The starting design is an 82-residue minibinder that lays one strand and one helix against the sheet of its target, a winged helix DNA-binding domain-containing protein from the Terrabacteria group. All structures and outcomes described here are computed predictions, not measurements.

Target sequence: MTDHGSDSALFTWKDFSRFVQVAPVARGWLVLWGHYREMGRVRELRGNRTYADLTGVRRRVADSVFELTRDQALVTEALVRFDHTPFPTLSRDPQPTSL

Starting design: SSEPEVKFRMRFRLSRRQLRSLLRRLAELVEEAREEEGIVVPVYVEIRPAEGGYFDVSVELESSQRAIDFIVRSLLDNLQQQ

A model of the two together, with the target as the first chain:
Amino acid sequence: MTDHGSDSALFTWKDFSRFVQVAPVARGWLVLWGHYREMGRVRELRGNRTYADLTGVRRRVADSVFELTRDQALVTEALVRFDHTPFPTLSRDPQPTSL
Amino acid sequence: SSEPEVKFRMRFRLSRRQLRSLLRRLAELVEEAREEEGIVVPVYVEIRPAEGGYFDVSVELESSQRAIDFIVRSLLDNLQQQ
């Protein structure tokens, strides 16, 4: 629900109990999905997978939102938001963000 | 601190070699956080034997969301190389 700019991931779909996130890693794009527990204080990872390109990422996002929600309307909304996300071009050795 | 502390939980089924690699990388990342940023990242690791010489491994981190995201991404990237 919120867009407070907790922006460590490049793309986040979430509600109060579930998340799907996409972030750059050395080998491409990492997709993480799972649940929020304890009123959002805990993230519990259900799955992760790395893709070389955004076509695989898009499919994984759709699959993950459907696996978490069983609601095709939410999948559609997530994909619309994904398609409007400005993903950067990855280099061979992406620079890590600071802690 | 200015950022809230949160927890992140992960579970893996790992070979002995993957487990050694995970623990080594986790120790490196936690030490880097302490040495370079002054951040103590409490870590809980549970390891149980599983079938076929594998291990069921649970990892829980407690820190700011930003620190957790960096450590988790680095760990998962490392495992994909194994």

The binder's first strand pairs with the target through backbone hydrogen bonds from Lys7 and Arg9 to target Arg41, Arg43 and Leu45. Binder Phe8 and Met10 rest on that leucine, while Arg9 and Arg11 form salt bridges with target Glu38 and Glu44, respectively. Along the binder's second helix, Asp69 pairs with target Arg43, Arg73 and Leu76 lie over the hydrophobic surface around target Leu30, and Gln80 hydrogen-bonds to target Arg27, Asn48 and Thr50.

## Gln65Gly and Arg66Val

With Gln65Gly and Arg66Val in place, the binder is predicted to fall far short of the starting design. Both original residues, in the second helix, only graze the target. Gly65 makes no lasting contact, Val66 meets target Asp7, and binder Asp69 stops packing against target Ser8. Glycine and valine both suit helices poorly, so a less stable helix is plausible, although neither change can be blamed alone.

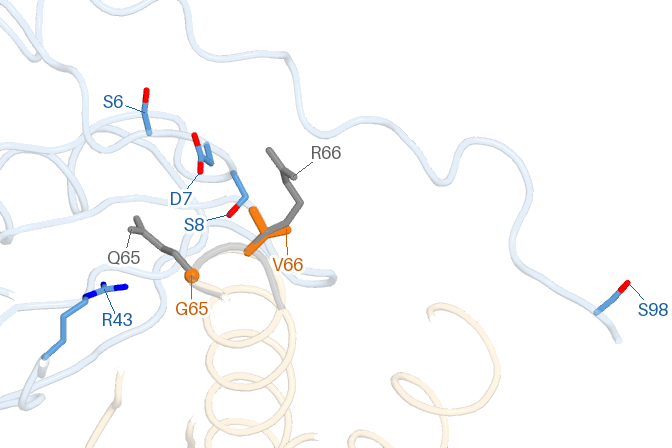
Gln65Gly and Arg66Val near target Asp7, Ser8 and Arg43, with old side chains in gray, new ones in orange and target residues in blue. These views use one predicted model apiece and draw its polar contacts as dashes; the text goes by what most predictions agree on, which may be fewer bonds.

## Gln65Glu

Modelling suggests that Gln65Glu leaves the interface about as strong as before. The glutamate gives up marginal contacts with target Ser8 and Arg43, and binder Asp69 and Arg73 no longer pack against that serine. These contacts seem to matter little, and the starting design is retained.

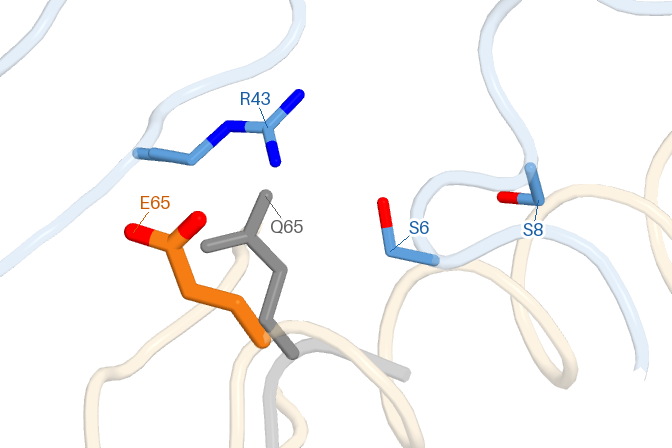
Gln65Glu beside target Ser6, Ser8 and Arg43.

## Ala33Val and Ser74Arg

Between the starting design and the mutant carrying Ala33Val and Ser74Arg, the better predicted binder is the mutant. In the first helix, Val33 loses alanine's faint contact with target Leu99. In the second, Arg74 forms a salt bridge with target Asp7 where serine had no stable partner. Binder Arg73 also engages that aspartate and the backbone of target Ser6, while binder Asp69 releases target Ser8. The new charge pairing may explain the gain, but the changes are not tested separately. Both are carried forward.

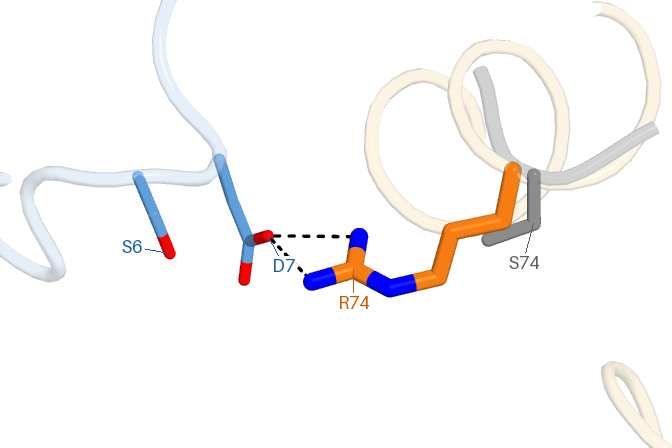
Ser74Arg with target Ser6 and Asp7.

## Glu37Tyr

The Glu37Tyr mutant's predicted affinity sinks below that of the best design so far. Glu37, in the binder's first helix, lies against target Met1, whereas tyrosine finds no lasting partner. Binder Val6 and Arg73 also lose contact with target Arg41 and Val25, respectively, although binder Gln80 gains target Arg49. The ring may shift how the binder sits, and the change is dropped.

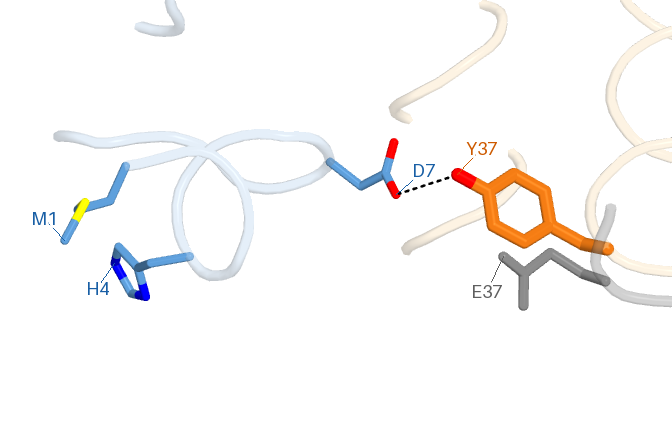
Glu37Tyr near target Met1, His4 and Asp7.

## Val6Glu

With Val6Glu in place, the binder is expected to outbind the best design so far. Valine, in the first strand, leans on target Arg41, while glutamate forms a salt bridge with target Arg43. A longer, polar side chain plausibly suits this charged edge of the sheet better than a short hydrophobic one. Glu6 is carried forward.

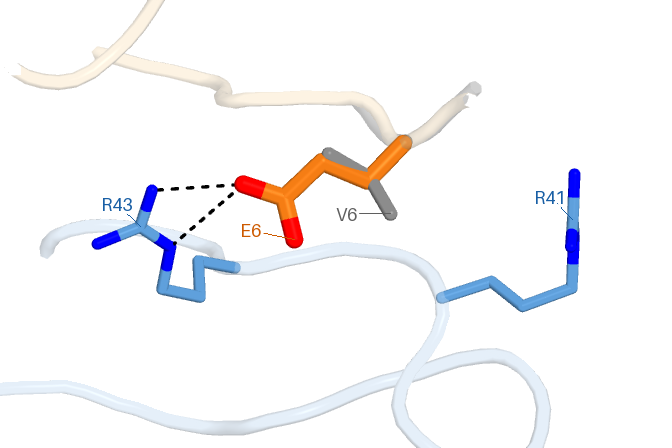
Val6Glu beside target Arg41 and Arg43.

## Gln65Glu revisited

In the updated design, Gln65Glu is again predicted to leave the interface intact. Glutamine and glutamate both merely brush target Arg43, so a nearby opposite charge does not guarantee a salt bridge. Gln65 stays.

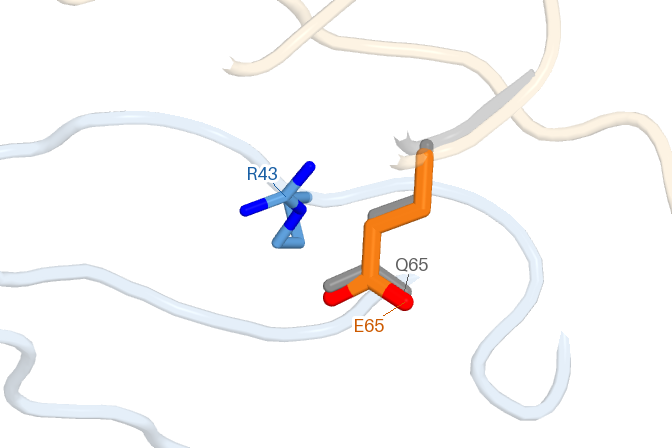
Gln65Glu with target Arg43.

## Asp69Gln and Gln80Tyr

Set against the mutant carrying Asp69Gln and Gln80Tyr, the best design so far is by far the better predicted binder. Neutral Gln69 loses the salt bridge to target Arg43. Farther along the helix, Tyr80 keeps a hydrogen bond to target Asn48 but packs there instead of on Thr50, and binder Leu76 loses target Leu45. The missing charge, the added bulk or both may unseat the helix, and neither change is kept.

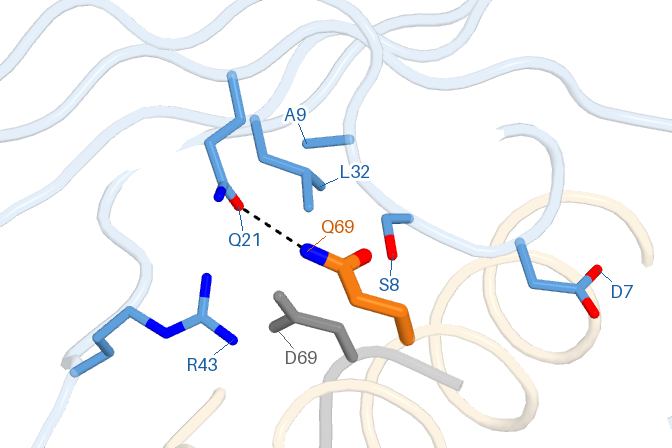
Asp69Gln among target Asp7, Ala9, Gln21, Leu32 and Arg43.

## Leu76Phe

The Leu76Phe mutant's computed affinity falls below that of the best design so far. From the second helix, the ring retains leucine's contacts with target Leu30, Leu45 and Asn48 and adds Leu32, but binder Arg73 loses target Leu30. The larger residue may crowd a site that leucine already fills well, so Leu76 remains.

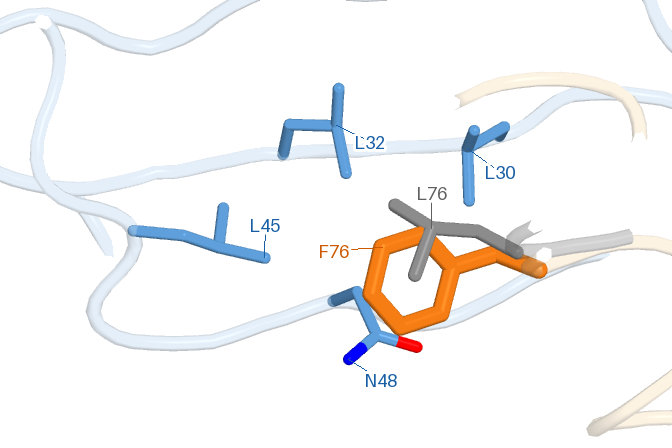
Leu76Phe against target Leu30, Leu32, Leu45 and Asn48.

## Arg73Phe

With Arg73Phe in place, the binder is predicted to outperform the best design so far. Arginine forms salt bridges with target Asp3 and Asp7 and hydrogen bonds to the target backbone, yet lies across nonpolar Ala23, Val25 and Leu30. Phenylalanine gives up the polar bonds and covers target Ser8, Ala9, Ala23, Leu30 and Leu32. Binder Phe8 also gains target Leu32, and binder Asp77 gains target Arg27. This largely hydrophobic patch apparently prefers a ring to a charged group, and Phe73 is carried forward.

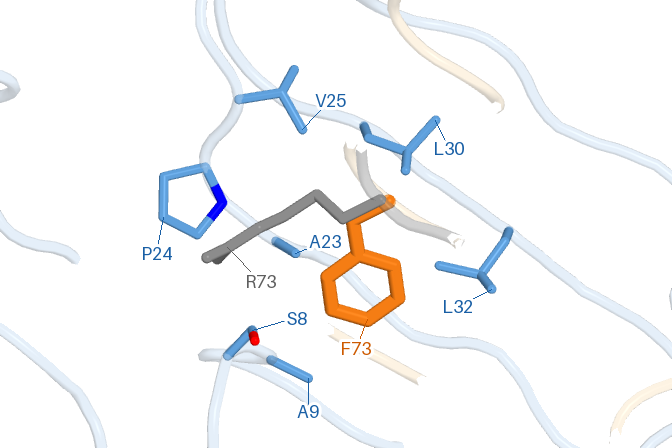
Arg73Phe with target Ser8, Ala9, Ala23, Leu30 and Leu32.

## Gln65Ala

Modelling indicates that Gln65Ala preserves the strength of the interface. Of glutamine's glancing contacts with target Ser6, Gln21 and Arg43, alanine keeps only the last. Binder Glu6 loses its salt bridge to target Arg43 without evident cost, which suggests that this bond is dispensable. The change is not adopted.

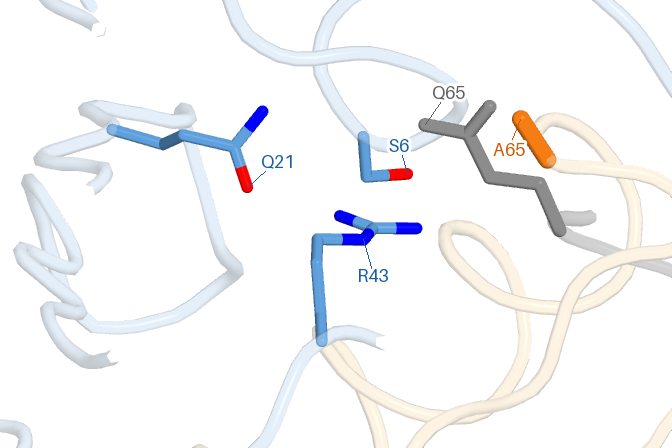
Gln65Ala near target Ser6, Gln21 and Arg43.

## Arg66Asp and Gln81Asn

Between the best design so far and the mutant carrying Arg66Asp and Gln81Asn, neither is predicted to bind better. Asp66 loses only a faint contact with target Asp7. At the helix's far end, Asn81 stays against target Arg27 and adds a hydrogen bond to it. The effects may be small or may cancel, and the design is unchanged.

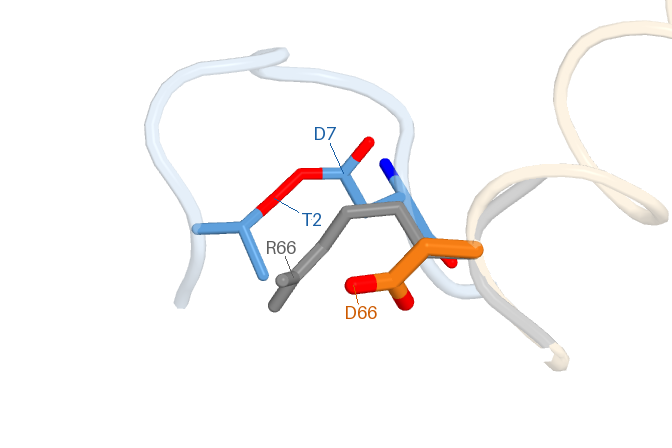
Arg66Asp near target Thr2 and Asp7.

## Lys7Glu

The Lys7Glu mutant's affinity is expected to stay level with that of the best design so far. Glutamate keeps the backbone bonds to target Arg41 and Arg43 and the packing against Val42, and adds a salt bridge to Arg41. This strand position seems to contribute mainly through its backbone, and Lys7 is retained.

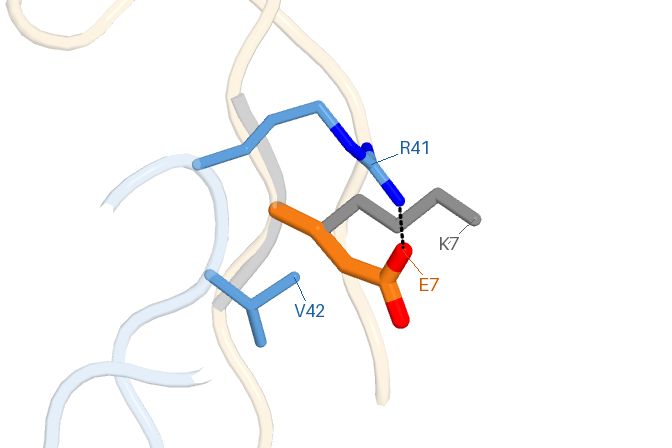
Lys7Glu beside target Arg41 and Val42.

## Arg11Tyr

With Arg11Tyr in place, the binder is predicted to match the best design so far. On the first strand, tyrosine replaces the salt bridge to target Glu44 with a hydrogen bond and packing against the same residue. The exchange appears even, and Arg11 stays.

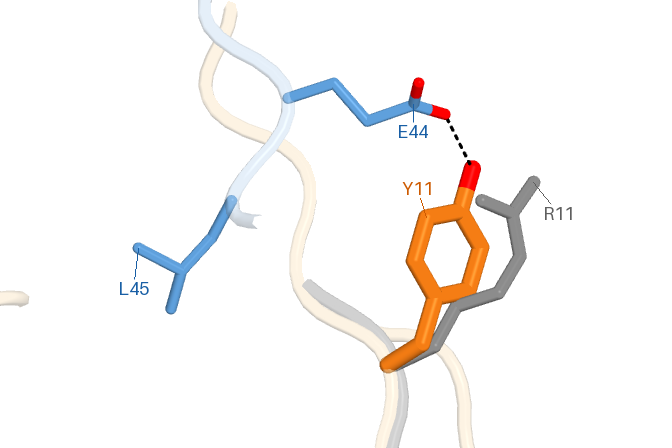
Arg11Tyr with target Glu44 and Leu45.

## Lys7Pro and Asp69Ser

Together, Lys7Pro and Asp69Ser greatly weaken the modelled interface. Proline has no amide hydrogen to donate, and the backbone bond to target Arg41 disappears, although that to Arg43 survives. Ser69 loses the salt bridge to target Arg43, and binder Phe73 parts from target Ser8 and Ala9. Because strand and helix are both disturbed, the loss cannot be assigned to one change. Both are discarded.

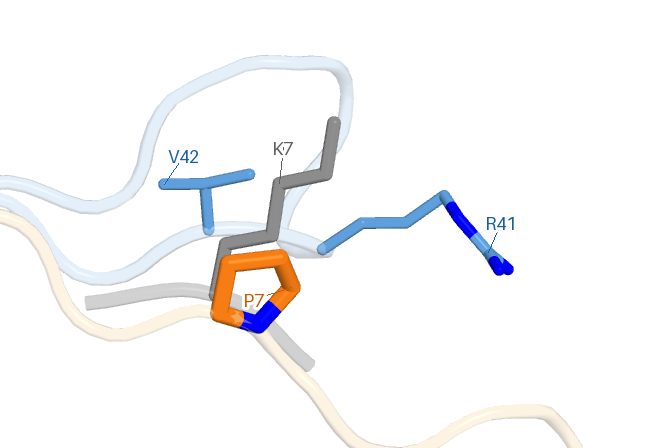
Lys7Pro beside target Arg41 and Val42.

## Glu6Gln and Lys7Glu

Neither the mutant carrying Glu6Gln and Lys7Glu nor the best design so far has the edge in predicted binding. Gln6 trades the salt bridge with target Arg43 for packing against Arg41. Glu7 pairs with target Arg41, which now also lies near the like charge of binder Arg9. Gains and losses may balance while the strand pairing holds, and neither change is adopted.

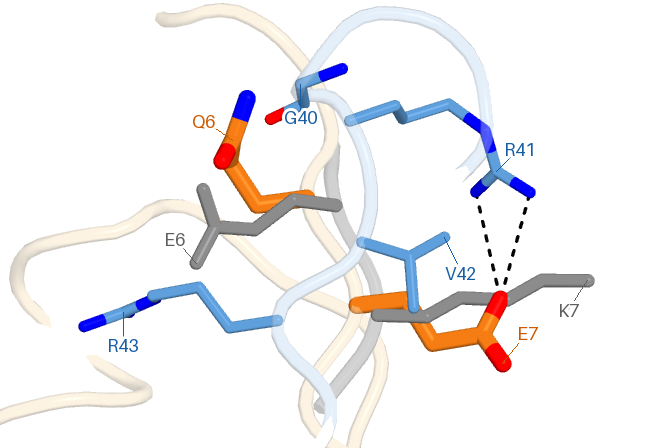
Glu6Gln and Lys7Glu along target Gly40, Arg41, Val42 and Arg43.

## Gln80Ser

The Gln80Ser mutant's computed affinity stays about level with that of the best design so far. Glutamine hydrogen-bonds to target Asn48 and rests on Thr50, whereas serine bonds to target Arg27 through both side chain and backbone. This end of the helix seems to have a choice of polar partners. Gln80 is retained.

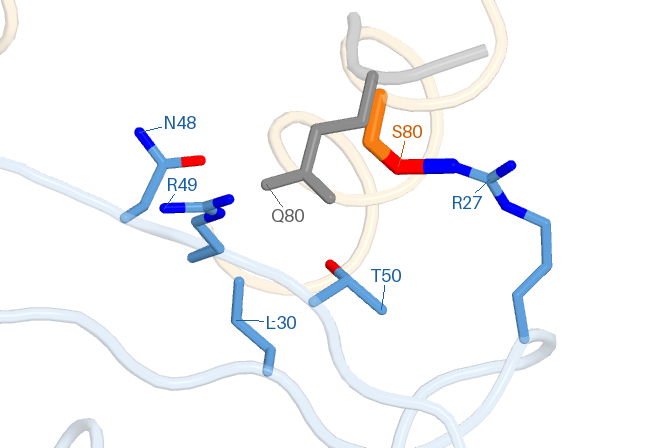
Gln80Ser among target Arg27, Asn48 and Thr50.

## Glu6Lys

With Glu6Lys in place, the binder is expected to equal the best design so far. Lysine loses the salt bridge to target Arg43 and lies against Arg41. Since reversing the charge is tolerated, the earlier gain over valine may owe more to a long, polar side chain than to negative charge, although the design has since acquired Phe73. Glu6 stays.

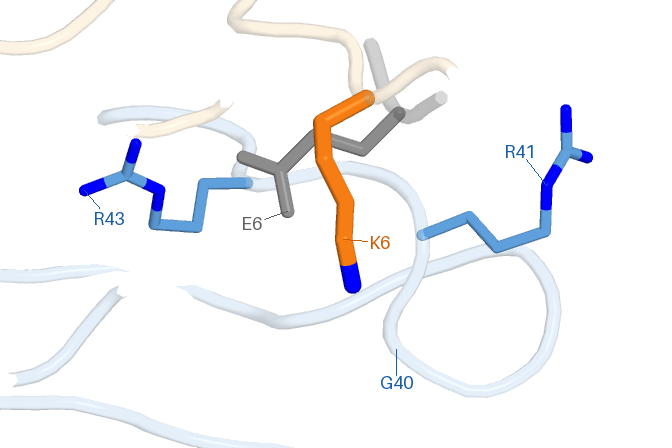
Glu6Lys near target Gly40, Arg41 and Arg43.

## Arg11His

Modelling suggests that Arg11His leaves the interface about as strong as before. Like tyrosine, histidine replaces the salt bridge to target Glu44 with hydrogen bonding and packing, so a full positive charge seems unnecessary here. The change is not carried forward.

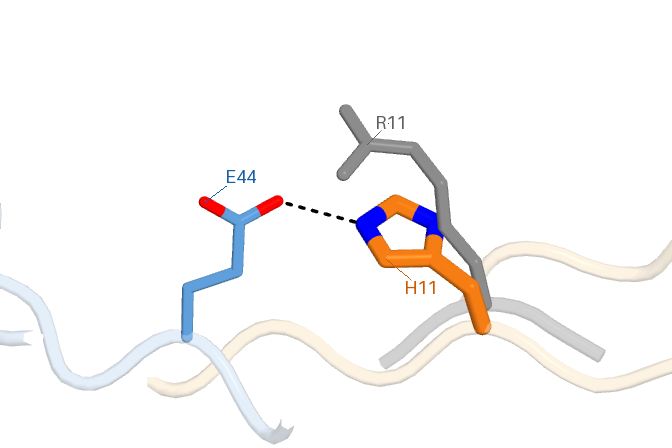
Arg11His with target Glu44.

## What the predictions favor

The best design overall carries Val6Glu, Ala33Val, Arg73Phe and Ser74Arg. It is predicted to bind far better than the starting design, and its interface is modelled with confidence.

Final design: SSEPEEKFRMRFRLSRRQLRSLLRRLAELVEEVREEEGIVVPVYVEIRPAEGGYFDVSVELESSQRAIDFIVFRLLDNLQQQ

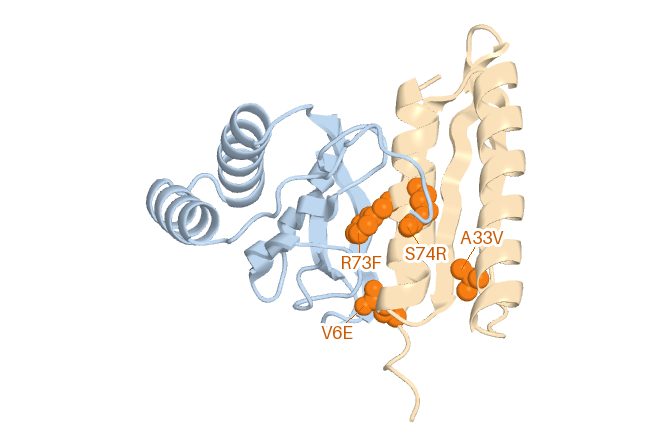
The final complex, with the target in pale blue, the binder in pale orange and side chains that differ from the start as orange spheres.

The predictions favor a binder strand that pairs with the target's sheet through the backbone at positions 7 and 9, next to a hydrophobic group of Phe8, Met10, Phe73 and Leu76 that covers target Ala23, Leu30, Leu32 and Leu45. Size matters locally, since an aromatic ring helps at binder position 73 while leucine does better at 76. Around this group, they favor keeping binder Asp69 opposite target Arg43 and Arg74 together with Val33, although that evidence comes only from paired changes.

The polar rim is more permissive. Binder position 6 accepts long polar residues of either charge, 11 accepts several hydrogen-bonding partners for target Glu44, and 80 and 81 accept smaller polar residues near target Arg27. The predictions argue against tyrosine at binder position 37 and phenylalanine at 76. With less certainty about the individual cause, they also argue against proline in the pairing strand, loss of the charge at 69, tyrosine at 80, and glycine with valine at 65 and 66 in the binding helix.